The surface this nanobody covered was a mix of strand and helix: exposed backbone along a strand, a greasy patch where strands met a helix, and a few charged side chains. It belonged to a DUF2835 domain-containing protein from a Gammaproteobacteria bacterium. Every structure and outcome here is a model's prediction, untested by experiment.

Target sequence: MANKTYIFALDIDAEAYRRLYAGQVKDVLARATNGQNVRFPASALRCFVSHDGVQGVFEIEVSDDNRLLELRRKNHL

Starting nanobody: QVQLQESGGGLVQAGGSLRLSCAASGTNFSKKQMGWYRQAPGKEREFVATIQTFGITYYADSVKGRFTISRDNAKNTVYLQMNSLKPEDTAVYYCAVLPLWKPGYSDEKDYWGQGTQVTVSS

This is the structural model for those sequences.
Amino acid sequence: MANKTYIFALDIDAEAYRRLYAGQVKDVLARATNGQNVRFPASALRCFVSHDGVQGVFEIEVSDDNRLLELRRKNHL
Amino acid sequence: QVQLQESGGGLVQAGGSLRLSCAASGTNFSKKQMGWYRQAPGKEREFVATIQTFGITYYADSVKGRFTISRDNAKNTVYLQMNSLKPEDTAVYYCAVLPLWKPGYSDEKDYWGQGTQVTVSS
């Protein structure tokens, strides 16, 4: 079975990101371009964080049983 | 409070065109994903098109090449240009404002308009 790929945008400001971290939030729902919500671990955002939070267009690849395989930033906003 | 008002629906012959509009208020329109969905009688609501805050668009396969979604942030309005209409495009079309993201525990909801009827006669 083929892996699934979704595209979504994030614009999480620094305050919002700090609240996720302080609250030890386990996962995030992002809205894919096809209208579906995609759930993935909040920790996957760590390498994309800047002083302004997390911004960009992302591509997420998941297995046929919906496990996260990879999260990539396609465009920086 | 988010309010959405669709307009531009109506009756059109097959092969014709319509332009739907959705005026949004009560939200930062430039920071939201906007979308169009449709529901034909006896069927589930289906995805038609979305447009992201930076202009990325996505279309259902059944409408690619015929429909174009666009937005005018100055007017807080999203549009759906529908060309080459077919009888199977007949449905109530809904505008939606979709949060880009939320914490996994969040119960934040999507916002929907009341819908506008599009009827395509043969």

Residues are numbered sequentially along each chain, rather than by an antibody scheme. At the start, the nanobody's CDR3 loop paired its backbone with the target strand from Asp27 to Arg31, while CDR2 lay against target Ala9, Thr33 and Val57. Each new design was compared with the best so far, the working design.

## Positions 98 and 102

Grafting isoleucine in place of Leu98 and arginine in place of Lys102 onto the nanobody's CDR3 left its predicted grip about the same. Isoleucine still leaned on target Arg31, and arginine kept the packing and backbone hydrogen bond with target Leu29. Neither was kept.

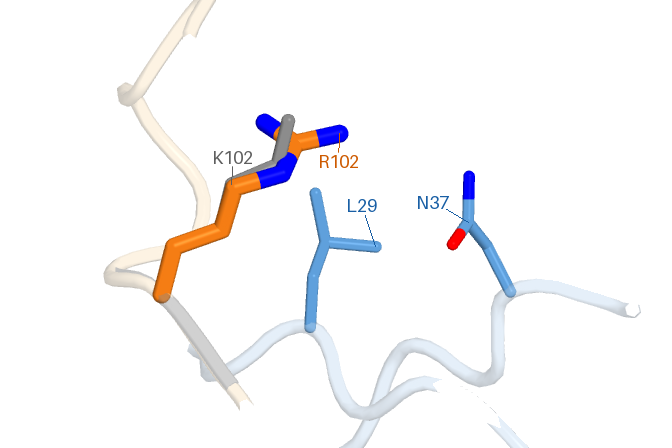
Arginine (orange) in place of Lys102 (gray), with target Leu29 and Asn37 in blue. These views use one predicted model apiece and draw its polar contacts as dashes; the text goes by what most predictions agree on, which may be fewer bonds.

## Position 102

Arginine in place of Lys102, on its own, was likely a wash. The contacts with target Leu29 survived, as might be expected when one long, positive side chain replaces another. Its charge sat near that of target Arg31, with no evident penalty.

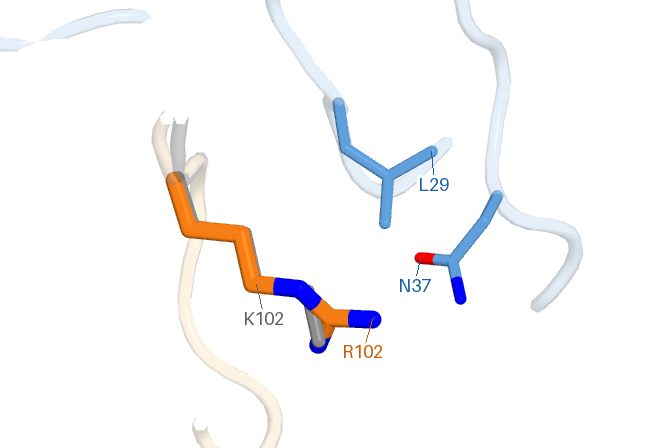
Arginine in place of Lys102, with target Leu29 and Asn37.

## Positions 98 and 104

With methionine in place of Leu98 and asparagine in place of Gly104, predicted binding was preserved. Methionine took over the contact with target Arg31, while asparagine kept the backbone bond to target Asp27 and added packing there. CDR2 gained contacts too, but the working design stood.

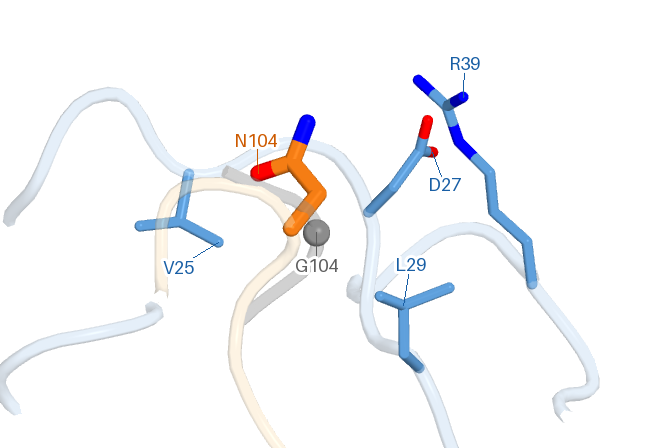
Asparagine in place of Gly104, with target Val25, Asp27, Leu29 and Arg39.

## Position 58

Aspartate in place of Tyr58, in CDR2, came out better in the model and was carried forward. Tyrosine had rested on target Thr33 and Asn34; aspartate touched only Thr33, while the nanobody's Phe54 gained target Gly56. A small, negative side chain may suit this polar loop better than a ring.

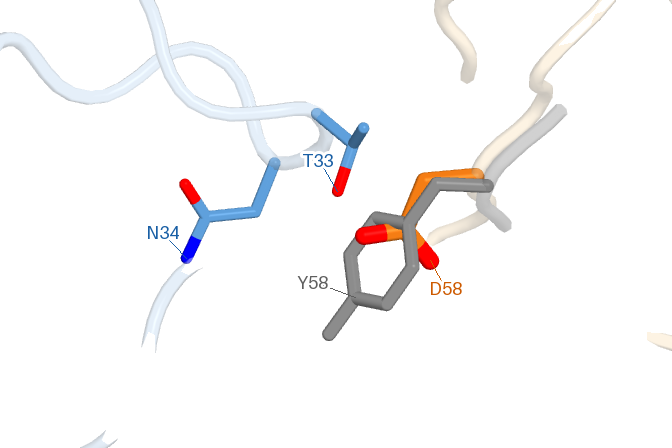
Aspartate in place of Tyr58, with target Thr33 and Asn34.

## Position 100

Predicted binding was essentially unchanged with alanine in place of Leu100. This CDR3 residue held target Arg31 through a hydrogen bond between backbones, which alanine made too, so the larger side chain seemed dispensable. The working design kept its leucine.

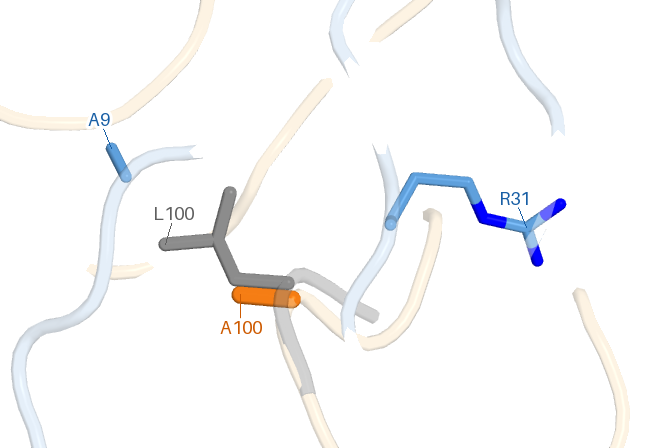
Alanine in place of Leu100, with target Ala9 and Arg31.

## Position 110

Putting glutamine in place of Asp110 greatly loosened the predicted grip. The CDR3 aspartate had formed a salt bridge with target Arg31, which neutral glutamine cannot do. The model could no longer place the nanobody reliably, suggesting that this charge pair anchored it.

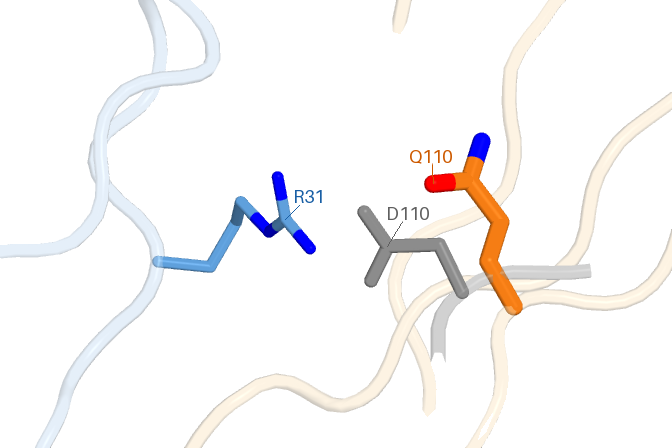
Glutamine in place of Asp110, with target Arg31.

## Position 58

Lysine in place of Asp58 was likely a setback. Both touched target Thr33, so the contacts alone did not explain it. Lysine is longer and oppositely charged, which fit the idea that this spot preferred something short or acidic.

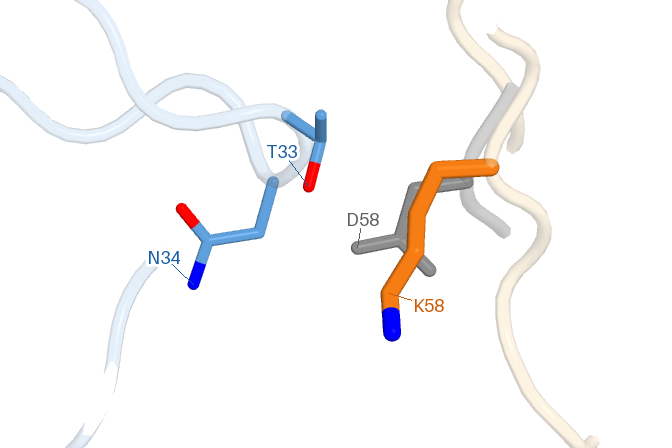
Lysine in place of Asp58, with target Thr33 and Asn34.

## Positions 54 and 58

With tryptophan in place of Phe54 and methionine in place of Asp58, predicted binding was severely impaired. The larger ring traded target Gly56 and Val57 for Leu10 and Asp11, while methionine reached Val57. The nanobody's Gln33, Phe47 and Thr50 lost their holds on target residues 32 to 34. Added bulk may have displaced it, though neither substitution could be singled out.

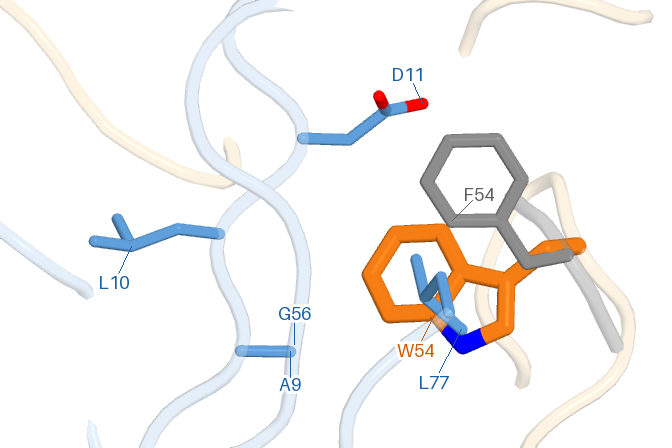
Tryptophan in place of Phe54, with the old binder laid onto the new pose beside target Ala9, Leu10, Asp11, Gly56 and Leu77.

## Positions 33 and 102

Methionine in place of Gln33, in CDR1, together with arginine in place of Lys102, came out ahead in the model, and both were kept. Glutamine's hydrogen bond to the backbone of target Ala32 gave way to packing on target Arg31 and Thr33. The nanobody's Gly104 gained a bond to target Arg39. Arginine still held target Leu29 and had earlier been neutral alone, pointing tentatively to position 33.

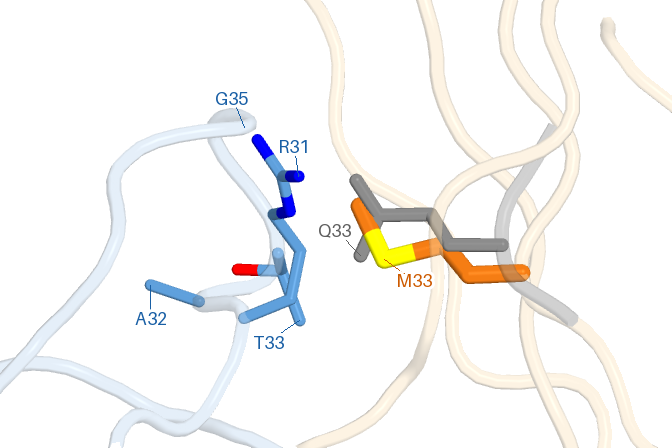
Methionine in place of Gln33, with target Arg31, Ala32, Thr33 and Gly35.

## Position 54

Predicted binding barely moved with tyrosine in place of Phe54. The ring stayed on target Ala9 and Leu77 and added Gly56 and Val57, while the nanobody's Met33 lost target Thr33. The site apparently had room for a hydroxyl, but phenylalanine remained.

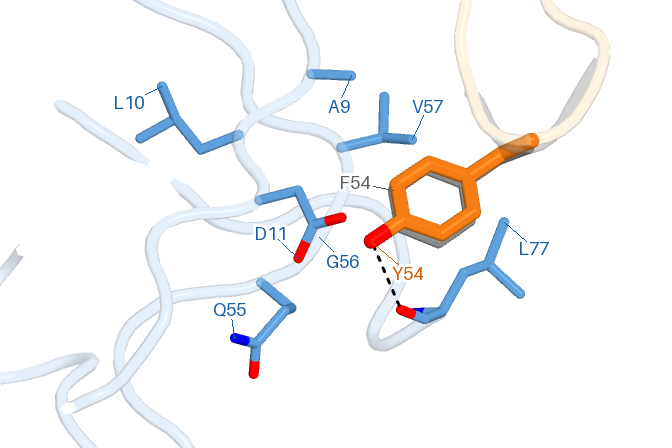
Tyrosine in place of Phe54, with target Ala9, Leu10, Asp11, Gly56, Val57 and Leu77.

## Position 54 again

Introducing glutamate in place of Phe54 sharply weakened the predicted grip. Phenylalanine had covered target Ala9 and Leu77, and the variant had no dependable docking position. A carboxylate is costly to strip of water and was probably a poor match for this nonpolar surface.

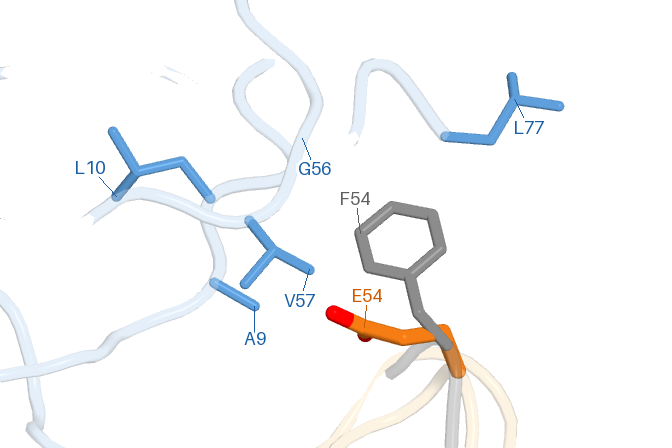
Glutamate in place of Phe54, laid onto the earlier design's pose beside target Ala9, Leu10, Gly56, Val57 and Leu77.

## Position 101

Methionine in place of Trp101 was likely a major setback. This CDR3 tryptophan had spanned target Leu10, Ile12, Ala16 and Leu20, where strand met helix. Without it, the model found no convincing complex. Methionine is also hydrophobic, so the broad, rigid ring was probably what mattered.

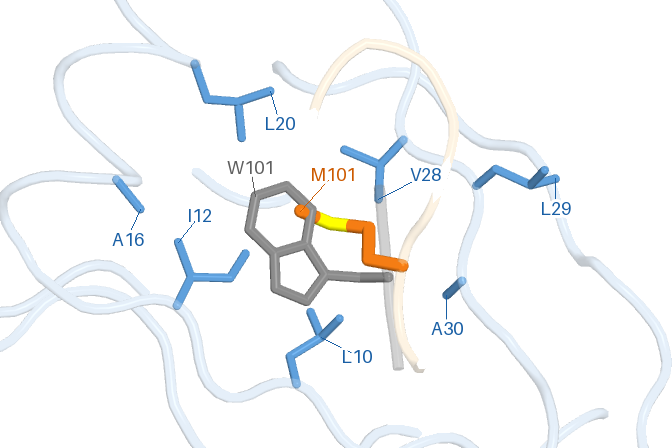
Methionine in place of Trp101, with target Leu10, Ile12, Ala16, Leu20 and Val28.

## Positions 52 and 104

With tryptophan in place of Gln52 and aspartate in place of Gly104, predicted binding was impaired. In CDR2, tryptophan exchanged a hydrogen bond to the backbone of target Ala9 for packing on target Ile7, Ala9, Thr33 and Val57. Aspartate added a bond to target Asp27's backbone, but brought two negative charges together and lost the bond to target Arg39. Either substitution could have been responsible.

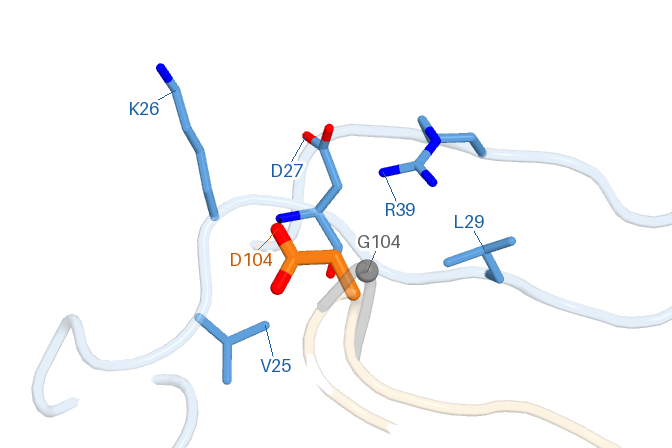
Aspartate in place of Gly104, with target Val25, Asp27, Leu29 and Arg39.

## Position 56

Leucine in place of Ile56 came out about equivalent in the model and was not kept. This CDR2 position still touched target Val57 and picked up target Thr33, which the nanobody's Met33 let go. Either hydrophobic shape seemed to serve.

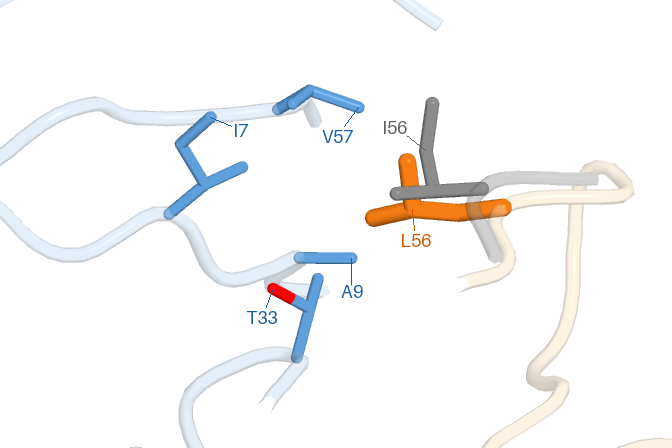
Leucine in place of Ile56, with target Ile7, Ala9, Thr33 and Val57.

## Position 53

Predicted binding improved with isoleucine in place of Thr53, which joined the working design. The CDR2 threonine had made no consistent contact, whereas isoleucine lay against target Asp11, and the nanobody's Trp101 also reached target Val28. The larger side chain may have filled unused space and helped seat the loops.

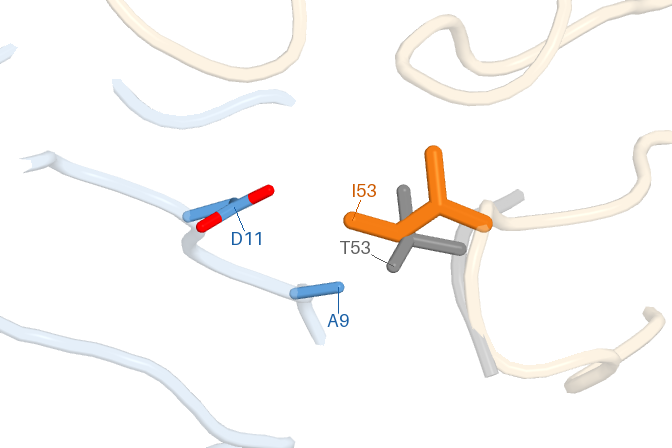
Isoleucine in place of Thr53, with target Ala9 and Asp11.

## Positions 31 and 102

Grafting arginine in place of Lys31 and isoleucine in place of Arg102 onto the working design greatly loosened its predicted grip. Yet the CDR1 salt bridge to target Asp11 persisted, as did position 102's contacts with target Leu29. The contacts left the drop unexplained, and neither substitution was tried alone.

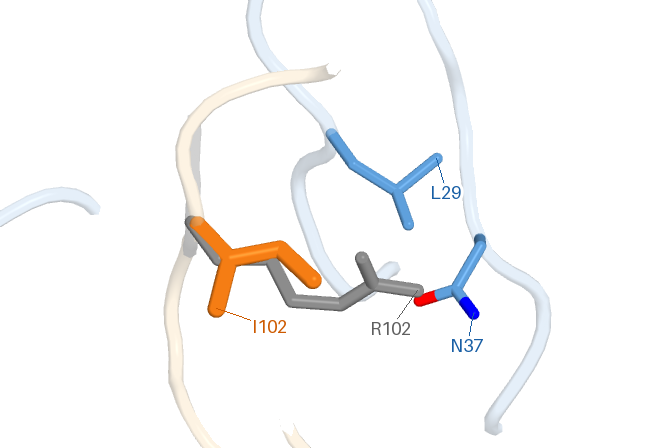
Isoleucine in place of Arg102, with target Leu29 and Asn37.

## Position 33

Alanine in place of Met33 was likely a wash. The packing on target Arg31 and Thr33 vanished, while the nanobody's Gln52 gained a bond to target Ala32's backbone and its Ile53 reached target Ala9. Methionine stayed, but its contacts seemed replaceable.

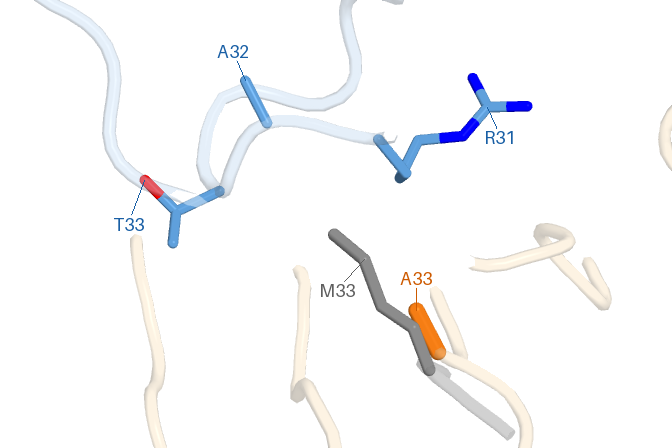
Alanine in place of Met33, with target Arg31, Ala32 and Thr33.

## Position 33 again

With glutamine back in place of Met33, predicted binding was impaired. Where methionine had rested on target Arg31 and Thr33, glutamine only grazed target Arg31 and Ala32. Since alanine was tolerated, the earlier gain may have come from removing a poorly satisfied polar group more than from adding packing.

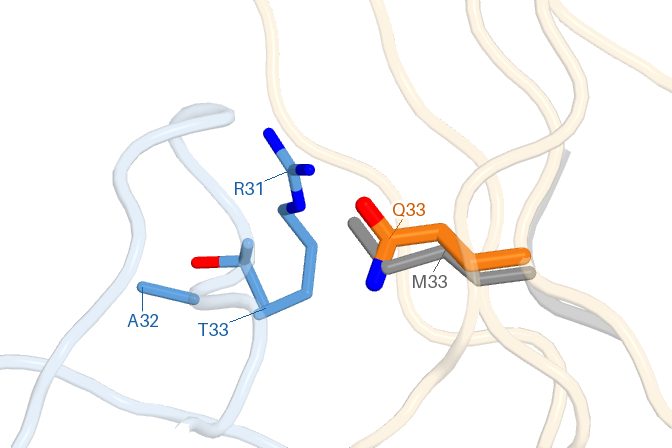
Glutamine in place of Met33, with target Arg31, Ala32 and Thr33.

## Positions 52 and 104

Phenylalanine in place of Gln52, with aspartate in place of Gly104, came out worse in the model. The ring settled on target Ala9 and Thr33, which glutamine had only brushed. Aspartate again sat beside target Asp27 and lost the bond to target Arg39. Charge repulsion was plausible, but both designs with this aspartate also carried a ring at 52.

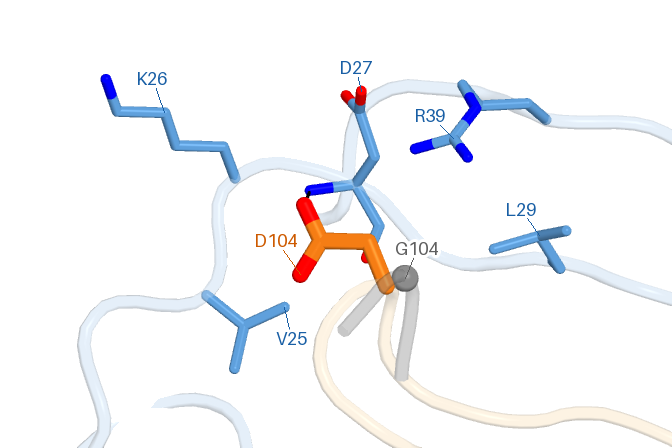
Aspartate in place of Gly104, with target Val25, Asp27, Leu29 and Arg39.

## What the predictions favored

The best design carried Met33, Ile53, Asp58 and Arg102. It was predicted to bind far better than the start, with a confidently modelled interface in which Asp58 also hydrogen-bonded to target Thr33.

Final nanobody: QVQLQESGGGLVQAGGSLRLSCAASGTNFSKKMMGWYRQAPGKEREFVATIQIFGITDYADSVKGRFTISRDNAKNTVYLQMNSLKPEDTAVYYCAVLPLWRPGYSDEKDYWGQGTQVTVSS

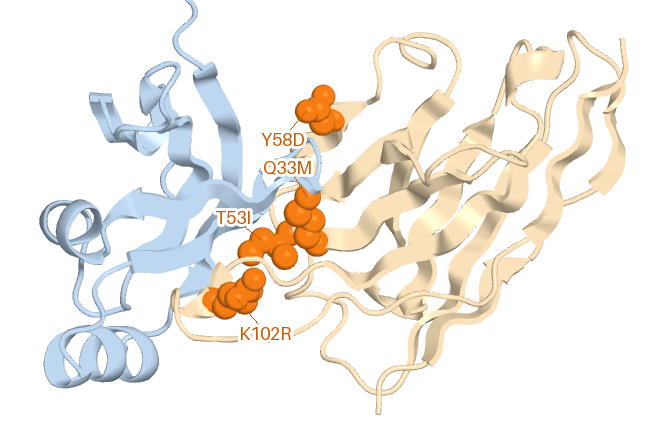
The final complex, with the target pale blue, the nanobody pale orange and side chains that differ from the start as orange spheres.

The predictions favored three anchors on the binder: tryptophan at 101 for the target's hydrophobic patch, aspartate at 110 opposite target Arg31, and phenylalanine or tyrosine at 54 over target Ala9 and Leu77. Binder positions 100, 102 and 104 paired with the target strand through their backbones and accepted some side-chain changes, while Lys31 met target Asp11.

Around that core, the model preferred aspartate at binder position 58, isoleucine at 53, and methionine or alanine at 33. It disfavored neutralizing 110, replacing the ring at 101, and placing glutamate at 54, lysine at 58 or glutamine at 33. Three combinations were also predicted to be worth avoiding: Trp54 with Met58, Arg31 with Ile102, and an aromatic residue at 52 with Asp104.